# Shaping a nanobody against a DNA repair methyltransferase

This site sets exposed loop backbone beside a helix, with hydrophobic side chains between them and charged groups around the rim. A binder must cover the greasy surface while replacing the hydrogen bonds that polar groups lose when water leaves. The target is methylated-DNA--protein-cysteine methyltransferase from Bacillota, possibly just one domain of it. All structures and changes in binding described here are computed by a model, not measured.

Target sequence: MKQRTIKTTVSRLNLVEENGALIELNFVDATVSYHDNTPLLLQAEKEILEYMNGSRKEFTIPLQVEGTSFQKDVWNAMLQIPYGEVRSYGEIAKMIQRPKSCRAVGNACNKNPIAILIPCHRVIASNHKLGGFGCGADNKIRLHEIENIKL

Starting nanobody: QVQLVESGGGLVQAGGSLRLSCAVSGRTSNLYSAGWFRQAPGKEREFVATINWRSGKTLYADSVKGRFTISRDTAKNMVFLQMNSLKIEDTALYYCAVVFISSSDVSPDPDEYSYWGQGTQVTVSS

The two are predicted to dock like this:
């Protein structure tokens, strides 16, 4: 398991790699500092910094996660939300063919292990309200600003 | 939205060959793995072959190993299944499936795949 901590315009991020895939991306405070230099972690850092400055809209980093079949369906559906667009919890539930599962979708979004790259910040509450975000509302607002999302 | 369209199915004599294609369109960034599954009438969907998108690592069902080859074209977002030495028991509706995030680099479990095509029929006659 290899880790790299990076500073961005939004926040301090920690990247975790295992077996050639990114497995975690977390918002962290200044007490977290890792310096591994694998090709994957360096490429992930590059792509994240390009995203933060507005020059990148899509990522190429291989992702691997553990979770229930339902959680993985939710996370796979979130990956289909285009840059600069949003979907409600209900819309995600419909996309995974479980239209009565809005609350469970919200729970799965909050358990997203790879923030930003699995774009839970693109999932919102009904009536175009911001909704929750596992990494804090301020970080969600800043990611919306990067993508020019206006609610 | 990602869309999958299979083609290349048809009627073929036992011992013959077919090449199936699957075009993956829409949002294809972060495509993680792709696979072929099949379903004969009255049977459950069964695994055929899968390929990791980035590495090219493959996994095959024992029943097709040595006869079928999965491949992909990452530039064109296409998945292929070359089927040689076809048998009557290979008759089925063949589905392409993809996933963008998974627990493993290749998996025979259909529940690991989130997006599916409508299928292409392969019929092997004696």

Numbering runs sequentially along each chain and follows no antibody scheme. Substitutions always belong to the nanobody, and target residues are identified as such. Each design is made from the parent, the best design so far, and its substitutions carry forward only if it becomes the new parent.

## N30Y, I101H, S102I and S103R

Q: Asn30 in CDR1 hydrogen-bonds to the backbone of target Phe59. In CDR3, Ile101 fills a hydrophobic patch around target Leu63, Trp75 and Leu79, Ser102 pairs backbones with target Val65, and Ser103 bonds to target Gln64, Val65 and Lys72. What happens with N30Y, I101H, S102I and S103R together?

A: The design is a much poorer predicted binder, and the model cannot place it reliably. Polar histidine may suit the patch badly, but no single substitution can be blamed.

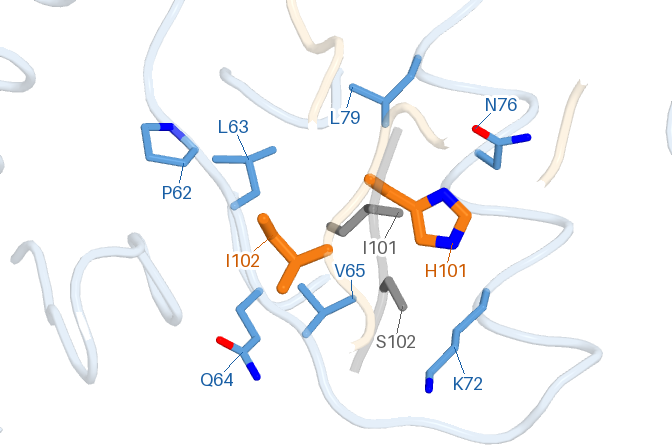
I101H and S102I near target Leu63, Val65 and Asn76, with old side chains gray, new ones orange and target residues blue. Each close-up shows one of several predicted models, with close polar atoms joined by dashes; the text goes by what most predictions agree on, which may be fewer bonds.

## S29I

Q: Ser29 in CDR1 rests against target Glu58 and hydrogen-bonds to it. How does S29I fare?

A: It is more likely to bind, by the model, and becomes the parent. Ile29 still touches target Glu58, without the hydrogen bond, while the nanobody's Arg27 switches a bond from the backbone of target Gln80 to that of Leu79. These contacts do not clearly explain the gain.

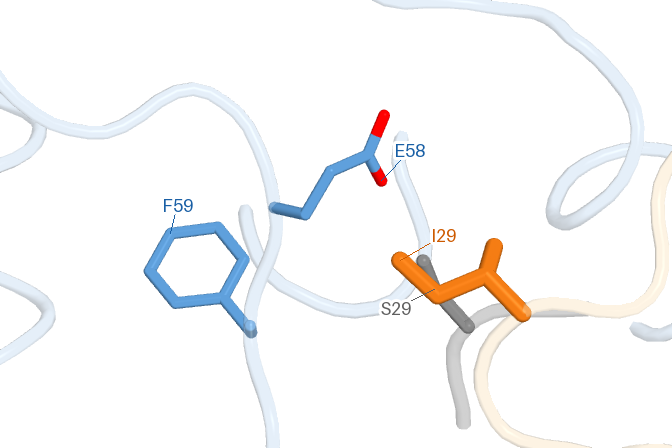
S29I beside target Glu58 and Phe59.

## N30Q, R54F, F100L and S104G

Q: Asn30 and CDR2's Arg54 bond to the backbones of target Phe59 and Thr60, respectively. In CDR3, Phe100 bonds through its backbone to target Asn76, and Ser104 grazes target Gln64. What follows from N30Q, R54F, F100L and S104G?

A: The result is far less likely to bind, by the model. With no dependable pose and all three loops altered, the cause remains open.

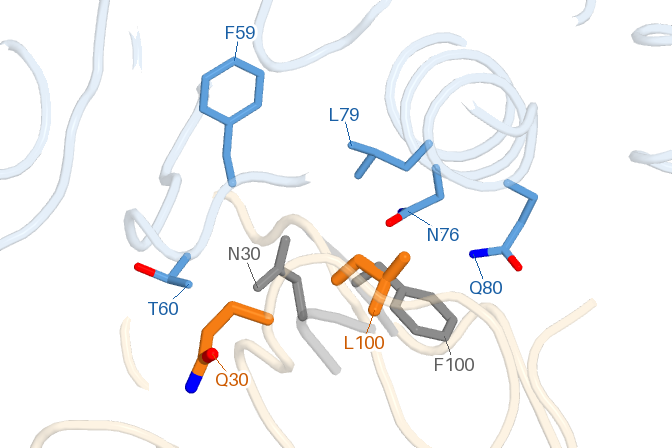
F100L and N30Q near target Phe59, Thr60, Asn76 and Gln80.

## S114Y

Q: Ser114 in CDR3 hydrogen-bonds to Asp73 and Asn76 on the target helix. What does S114Y do?

A: It makes a poorer predicted binder. Tyr114 lies against both residues and reaches the backbone of target Met95 and Ile96, but the original hydrogen bonds disappear. The nanobody's Val2 and Arg27 also lose backbone bonds to target Gln80, suggesting that the ring displaces the binder.

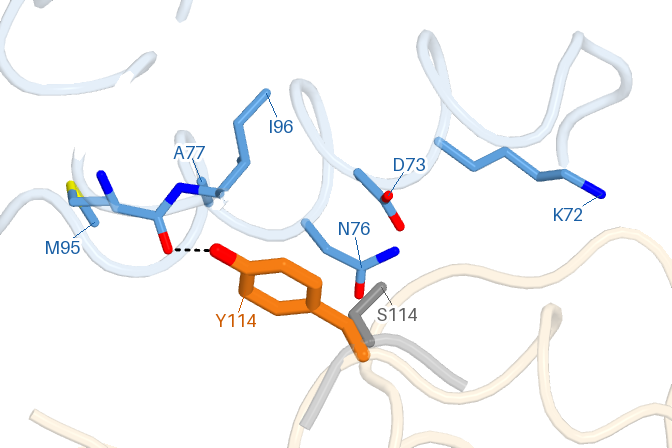
S114Y among target Asp73, Asn76, Met95 and Ile96.

## R54P, I101V, D109S and S114N

Q: Arg54 touches target Thr60 and Pro62, Ile101 fills the hydrophobic patch, Asp109 in CDR3 has no lasting target contact, and Ser114 bonds to the helix. How do R54P, I101V, D109S and S114N perform together?

A: They give a better predicted binder, which becomes the parent. Pro54 keeps only the contact with target Pro62, Val101 covers the patch except for target Ile118, and Ser109 stays uninvolved. Asn114 retains the bonds to target Asp73 and Asn76, and Asn30 now bonds to the backbone of target Ile61. The loops may settle more comfortably, but the credit belongs to the set.

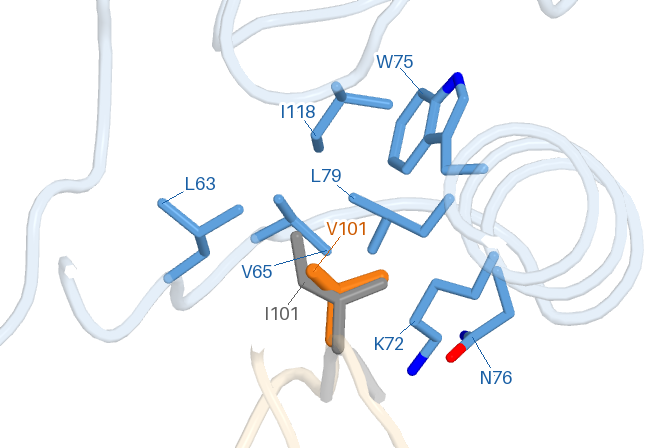
I101V among target Leu63, Val65, Trp75, Leu79 and Ile118.

## I29S

Q: Ile29 leans on target Glu58. What comes of restoring serine with I29S?

A: By the model, this design is more likely to bind, and it becomes the parent. Ser29 regains its hydrogen bond to target Glu58, a natural pairing of hydroxyl and carboxylate. Since the opposite substitution helped earlier, the preference may depend on the rest of the binder.

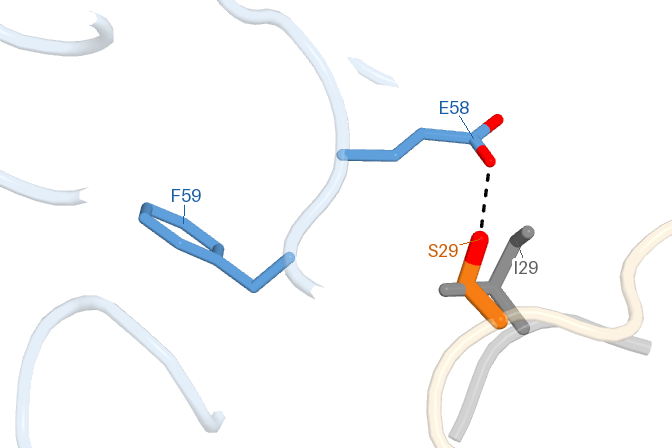
I29S next to target Glu58 and Phe59.

## S29G, Y32W, P54K and S104A

Q: Ser29 bonds to target Glu58, CDR1's Tyr32 and CDR2's Pro54 both rest on target Pro62, and Ser104 brushes target Gln64. What is the effect of S29G, Y32W, P54K and S104A?

A: A poorer predicted binder results. Trp32 spreads onto target Ala21, Leu63 and Gln64, while Lys54 and Ala104 keep the old contacts. Gly29 hardly reaches target Glu58, and the nanobody's Arg27 loses its salt bridge there, so weaker CDR1 anchoring may outweigh the added packing.

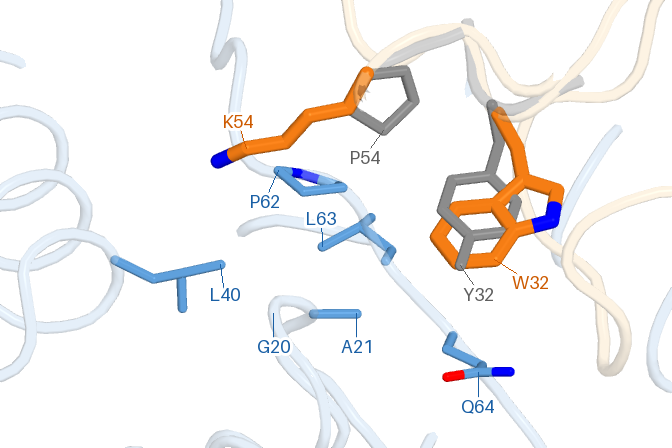
Y32W and P54K near target Ala21, Pro62, Leu63 and Gln64.

## S103P

Q: Ser103 bonds through its backbone to target Gln64 and through its hydroxyl to target Lys72 and the Val65 backbone. How does the model judge S103P?

A: It is a much poorer predicted binder. Pro103 makes no steady contact, Ser102 forms a backbone pairing with target Leu63, and Arg27 loses its salt bridge. Proline has neither a hydroxyl nor a backbone NH, which probably upsets the alignment of CDR3.

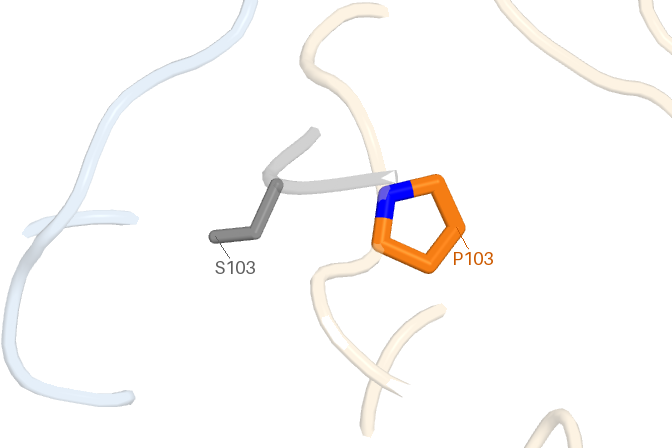
S103P with the old binder laid onto the new pose, where no target residue is close enough to draw.

## S29D, F100L, S103T and S104G

Q: Ser29 bonds to target Glu58, Phe100 to target Asn76, and Ser103 to target Gln64, Val65 and Lys72, while Ser104 skims that same Gln64. What about S29D, F100L, S103T and S104G?

A: The model finds this design far less likely to bind and gives it no trustworthy pose. Asp29 could repel target Glu58, though the CDR3 substitutions could matter as much.

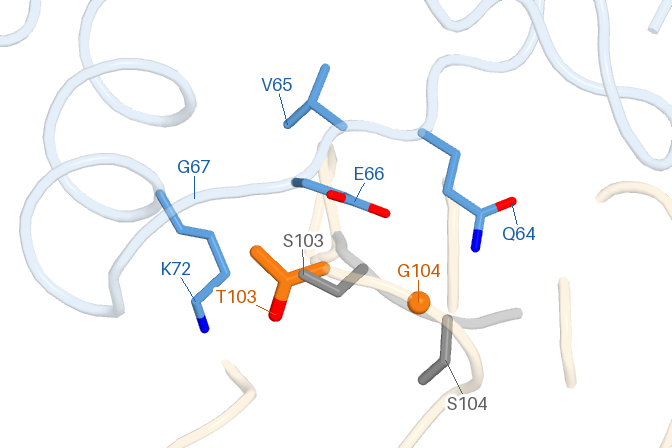
S103T and S104G near target Gln64, Val65 and Lys72.

## N30R

Q: Asn30 hydrogen-bonds to the backbone of target Ile61. Where does N30R lead?

A: It leads to a poorer predicted binder. Arg30 lies against target Thr60 without that bond. The nanobody's Thr28 picks up backbone partners at target Leu79 and Gln80 as Val2 and Arg27 lose bonds there, suggesting that the long side chain shifts CDR1.

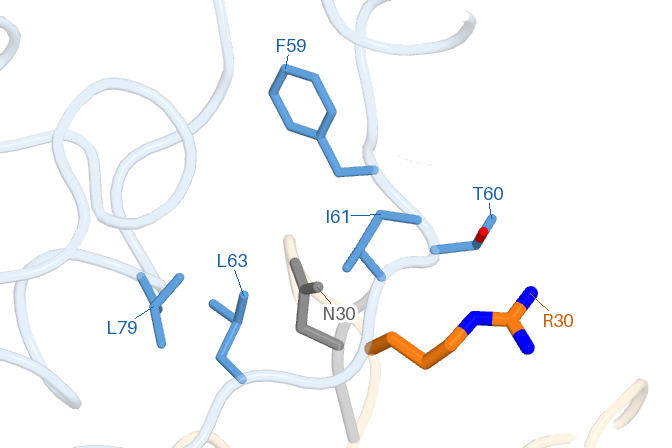
N30R near target Phe59, Thr60 and Ile61.

## V101Q

Q: Val101 nestles among target Leu63, Gln64, Val65, Trp75, Asn76 and Leu79, with a backbone bond to Asn76. What does V101Q bring?

A: This design is far less likely to bind, by the model, and has no reliable pose. Burying a polar amide among mostly hydrophobic groups probably costs hydration without supplying replacement partners.

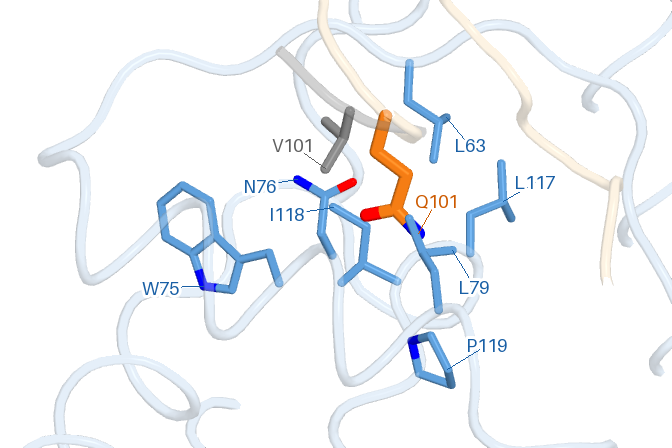
V101Q laid onto the earlier design's pose, near target Leu63, Trp75 and Leu79.

## S104I

Q: Ser104 makes only glancing contact with target Gln64. Does S104I matter?

A: Yes, it yields a much poorer predicted binder. Ile104 has no lasting target contact, and the contacts do not explain the drop. A bulky, branched side chain might disturb the shape of CDR3.

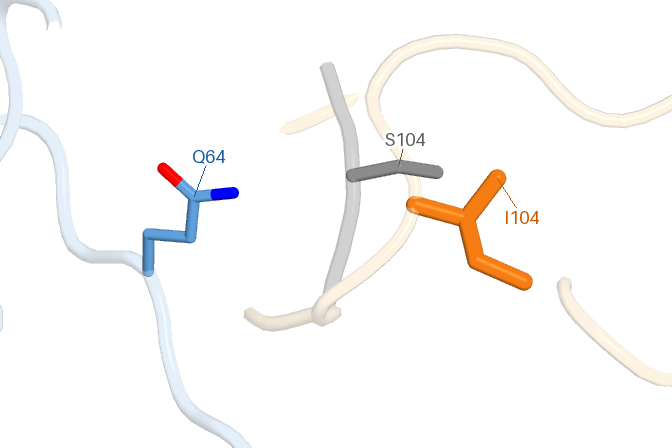
S104I near target Gln64.

## N30Y

Q: Asn30 bonds to the backbone of target Ile61. How does N30Y do alone?

A: The design is less likely to bind, by the model. Tyr30 packs against target Phe59, Leu63, Leu79 and Leu117 and bonds to the Leu117 backbone. However, the Ile61 bond is gone, and Ser29 and Val101 lose some packing, so the ring may gain its contacts at the expense of the surrounding fit.

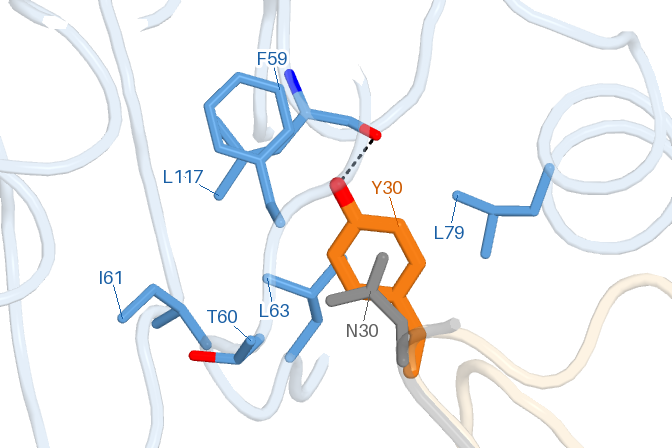
N30Y among target Phe59, Leu63, Leu79 and Leu117.

## S104A

Q: Ser104 sits at the fringe of the interface, just reaching target Gln64. What does S104A change by itself?

A: It is about as likely to bind as the parent, by the model, and the parent stays. Ala104 makes the same faint contact. Set beside isoleucine, this suggests that small size matters more here than the hydroxyl.

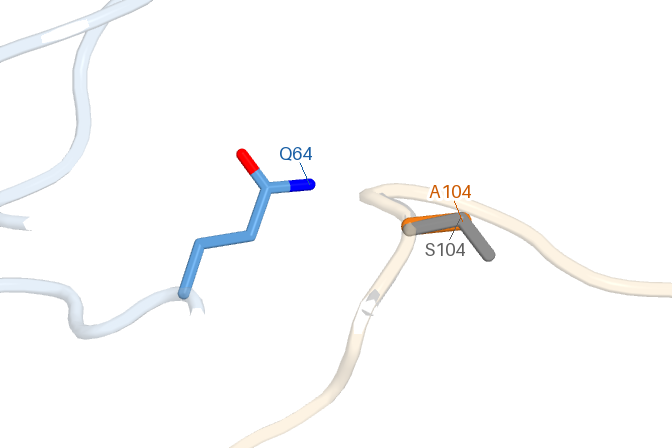
S104A near target Gln64.

## N30K

Q: The short amide of Asn30 reaches the backbone of target Ile61. What happens with N30K?

A: The outcome is a much poorer predicted binder. Lys30 rests on target Thr60 without the bond, and Arg27 loses its links to target Glu58 and Leu79. Like arginine and tyrosine, lysine may be too large to preserve the fit that asparagine allows.

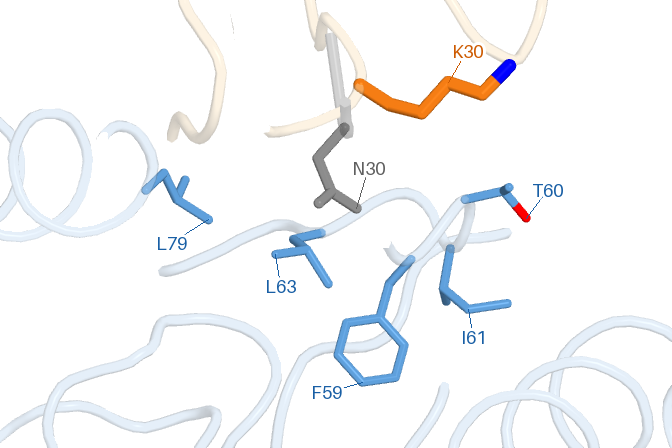
N30K near target Phe59, Thr60 and Ile61.

## P54L, F100V, S103R and Y115H

Q: Pro54 touches target Pro62, and Ser103 bonds to target Gln64, Val65 and Lys72. Phe100 and Tyr115 in CDR3 both bond to target Asn76, with Tyr115 also resting on target Gln80. How do P54L, F100V, S103R and Y115H fare?

A: Together they are far less likely to bind, by the model, which finds no convincing pose. Arg103 could crowd the loop or repel target Lys72, but its effect is not isolated.

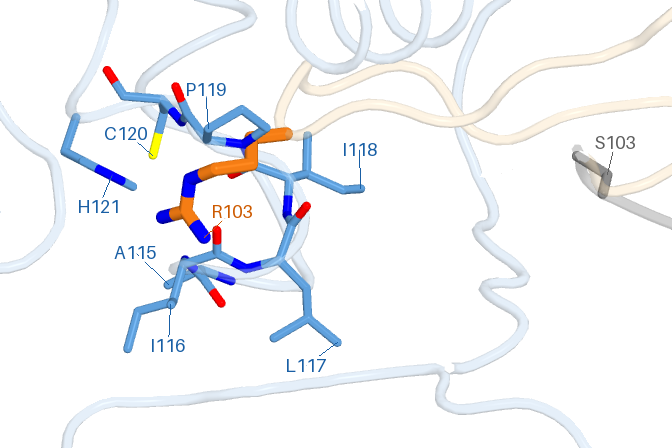
S103R laid onto the earlier design's pose, near target Leu117, Ile118 and Pro119.

## S103M

Q: Ser103 uses its backbone to engage target Gln64, and its hydroxyl for target Val65 and Lys72. What is the result of S103M?

A: It is a poorer predicted binder. Met103 keeps the backbone bond and lies against target Lys72, but the hydroxyl's bonds vanish, as does the Arg27 salt bridge. Keeping the backbone NH may explain why methionine costs less than proline.

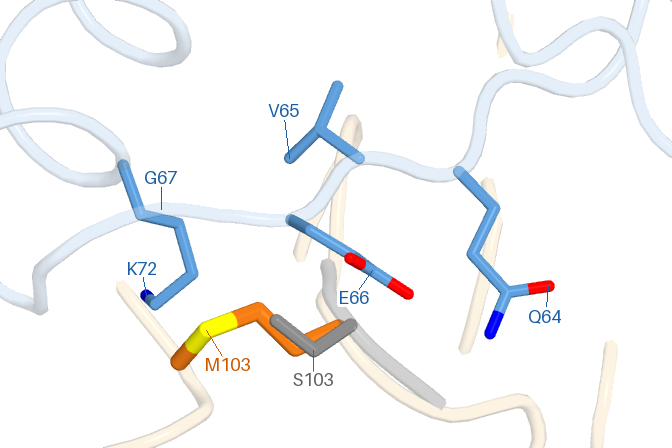
S103M near target Gln64, Val65 and Lys72.

## Y32V

Q: The ring of Tyr32 rests on target Pro62. What follows from Y32V?

A: By the model, the design is far less likely to bind. Val32 only brushes target Leu63, and Arg27 loses its salt bridge and its packing on target Pro82. Aromatic rings stack well on proline, and valine is probably too short to provide that support.

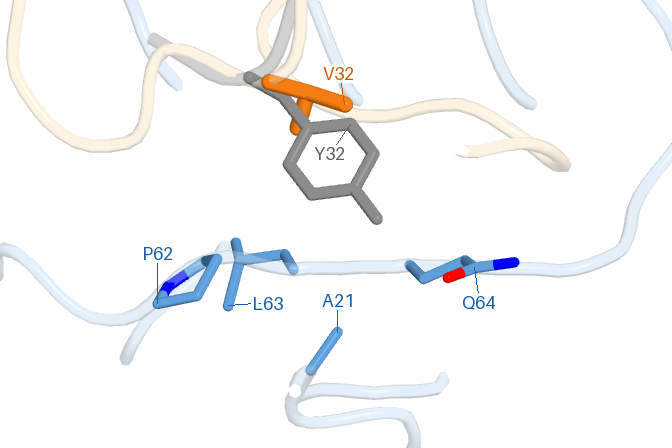
Y32V near target Pro62 and Leu63.

## The overall best design

The best design is the parent produced by I29S. It differs from the start by R54P, I101V, D109S and S114N, and is a much better predicted binder, with a confidently modelled interface.

Final sequence: QVQLVESGGGLVQAGGSLRLSCAVSGRTSNLYSAGWFRQAPGKEREFVATINWPSGKTLYADSVKGRFTISRDTAKNMVFLQMNSLKIEDTALYYCAVVFVSSSDVSPSPDEYNYWGQGTQVTVSS

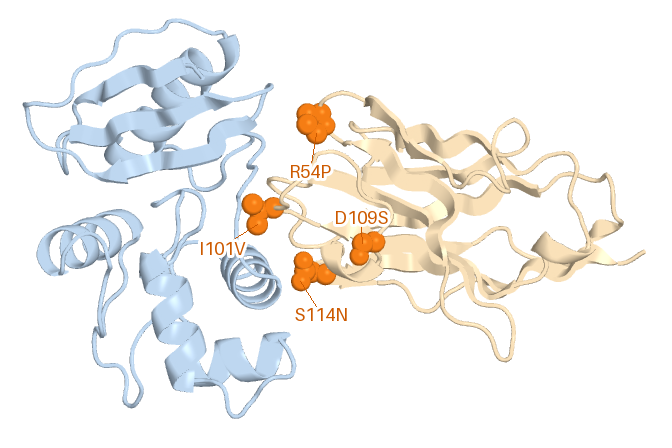
The whole final complex, with the target pale blue, the binder pale orange and side chains that differ from the start as orange spheres.

## What this target wants from a binder

The predictions favor a CDR3 that puts an aliphatic residue, valine or isoleucine, at 101 in the patch around target Leu63, Val65, Trp75 and Leu79. Next to it, Ser102 pairs backbones with target Val65, and Ser103 supplies both a backbone bond and a hydroxyl. Position 104 does best when small. Along the target helix, the favored design pairs Glu112 with target Lys72, places a small polar residue at 114 against target Asp73 and Asn76, and holds that Asn76 with Phe100 and Tyr115.

In CDR1, the predictions favor asparagine at 30 for the target's exposed backbone and tyrosine at 32 against target Pro62. Arg27 was never varied, but its salt bridge to target Glu58 disappears in several poorer predicted binders. The preference at 29 appears to depend on context.

The model disfavors glutamine at 101, proline or methionine at 103, isoleucine at 104, valine at 32, and large side chains at 30 or 114. Extra contacts are not enough in these predictions when they come at the cost of existing hydrogen bonds.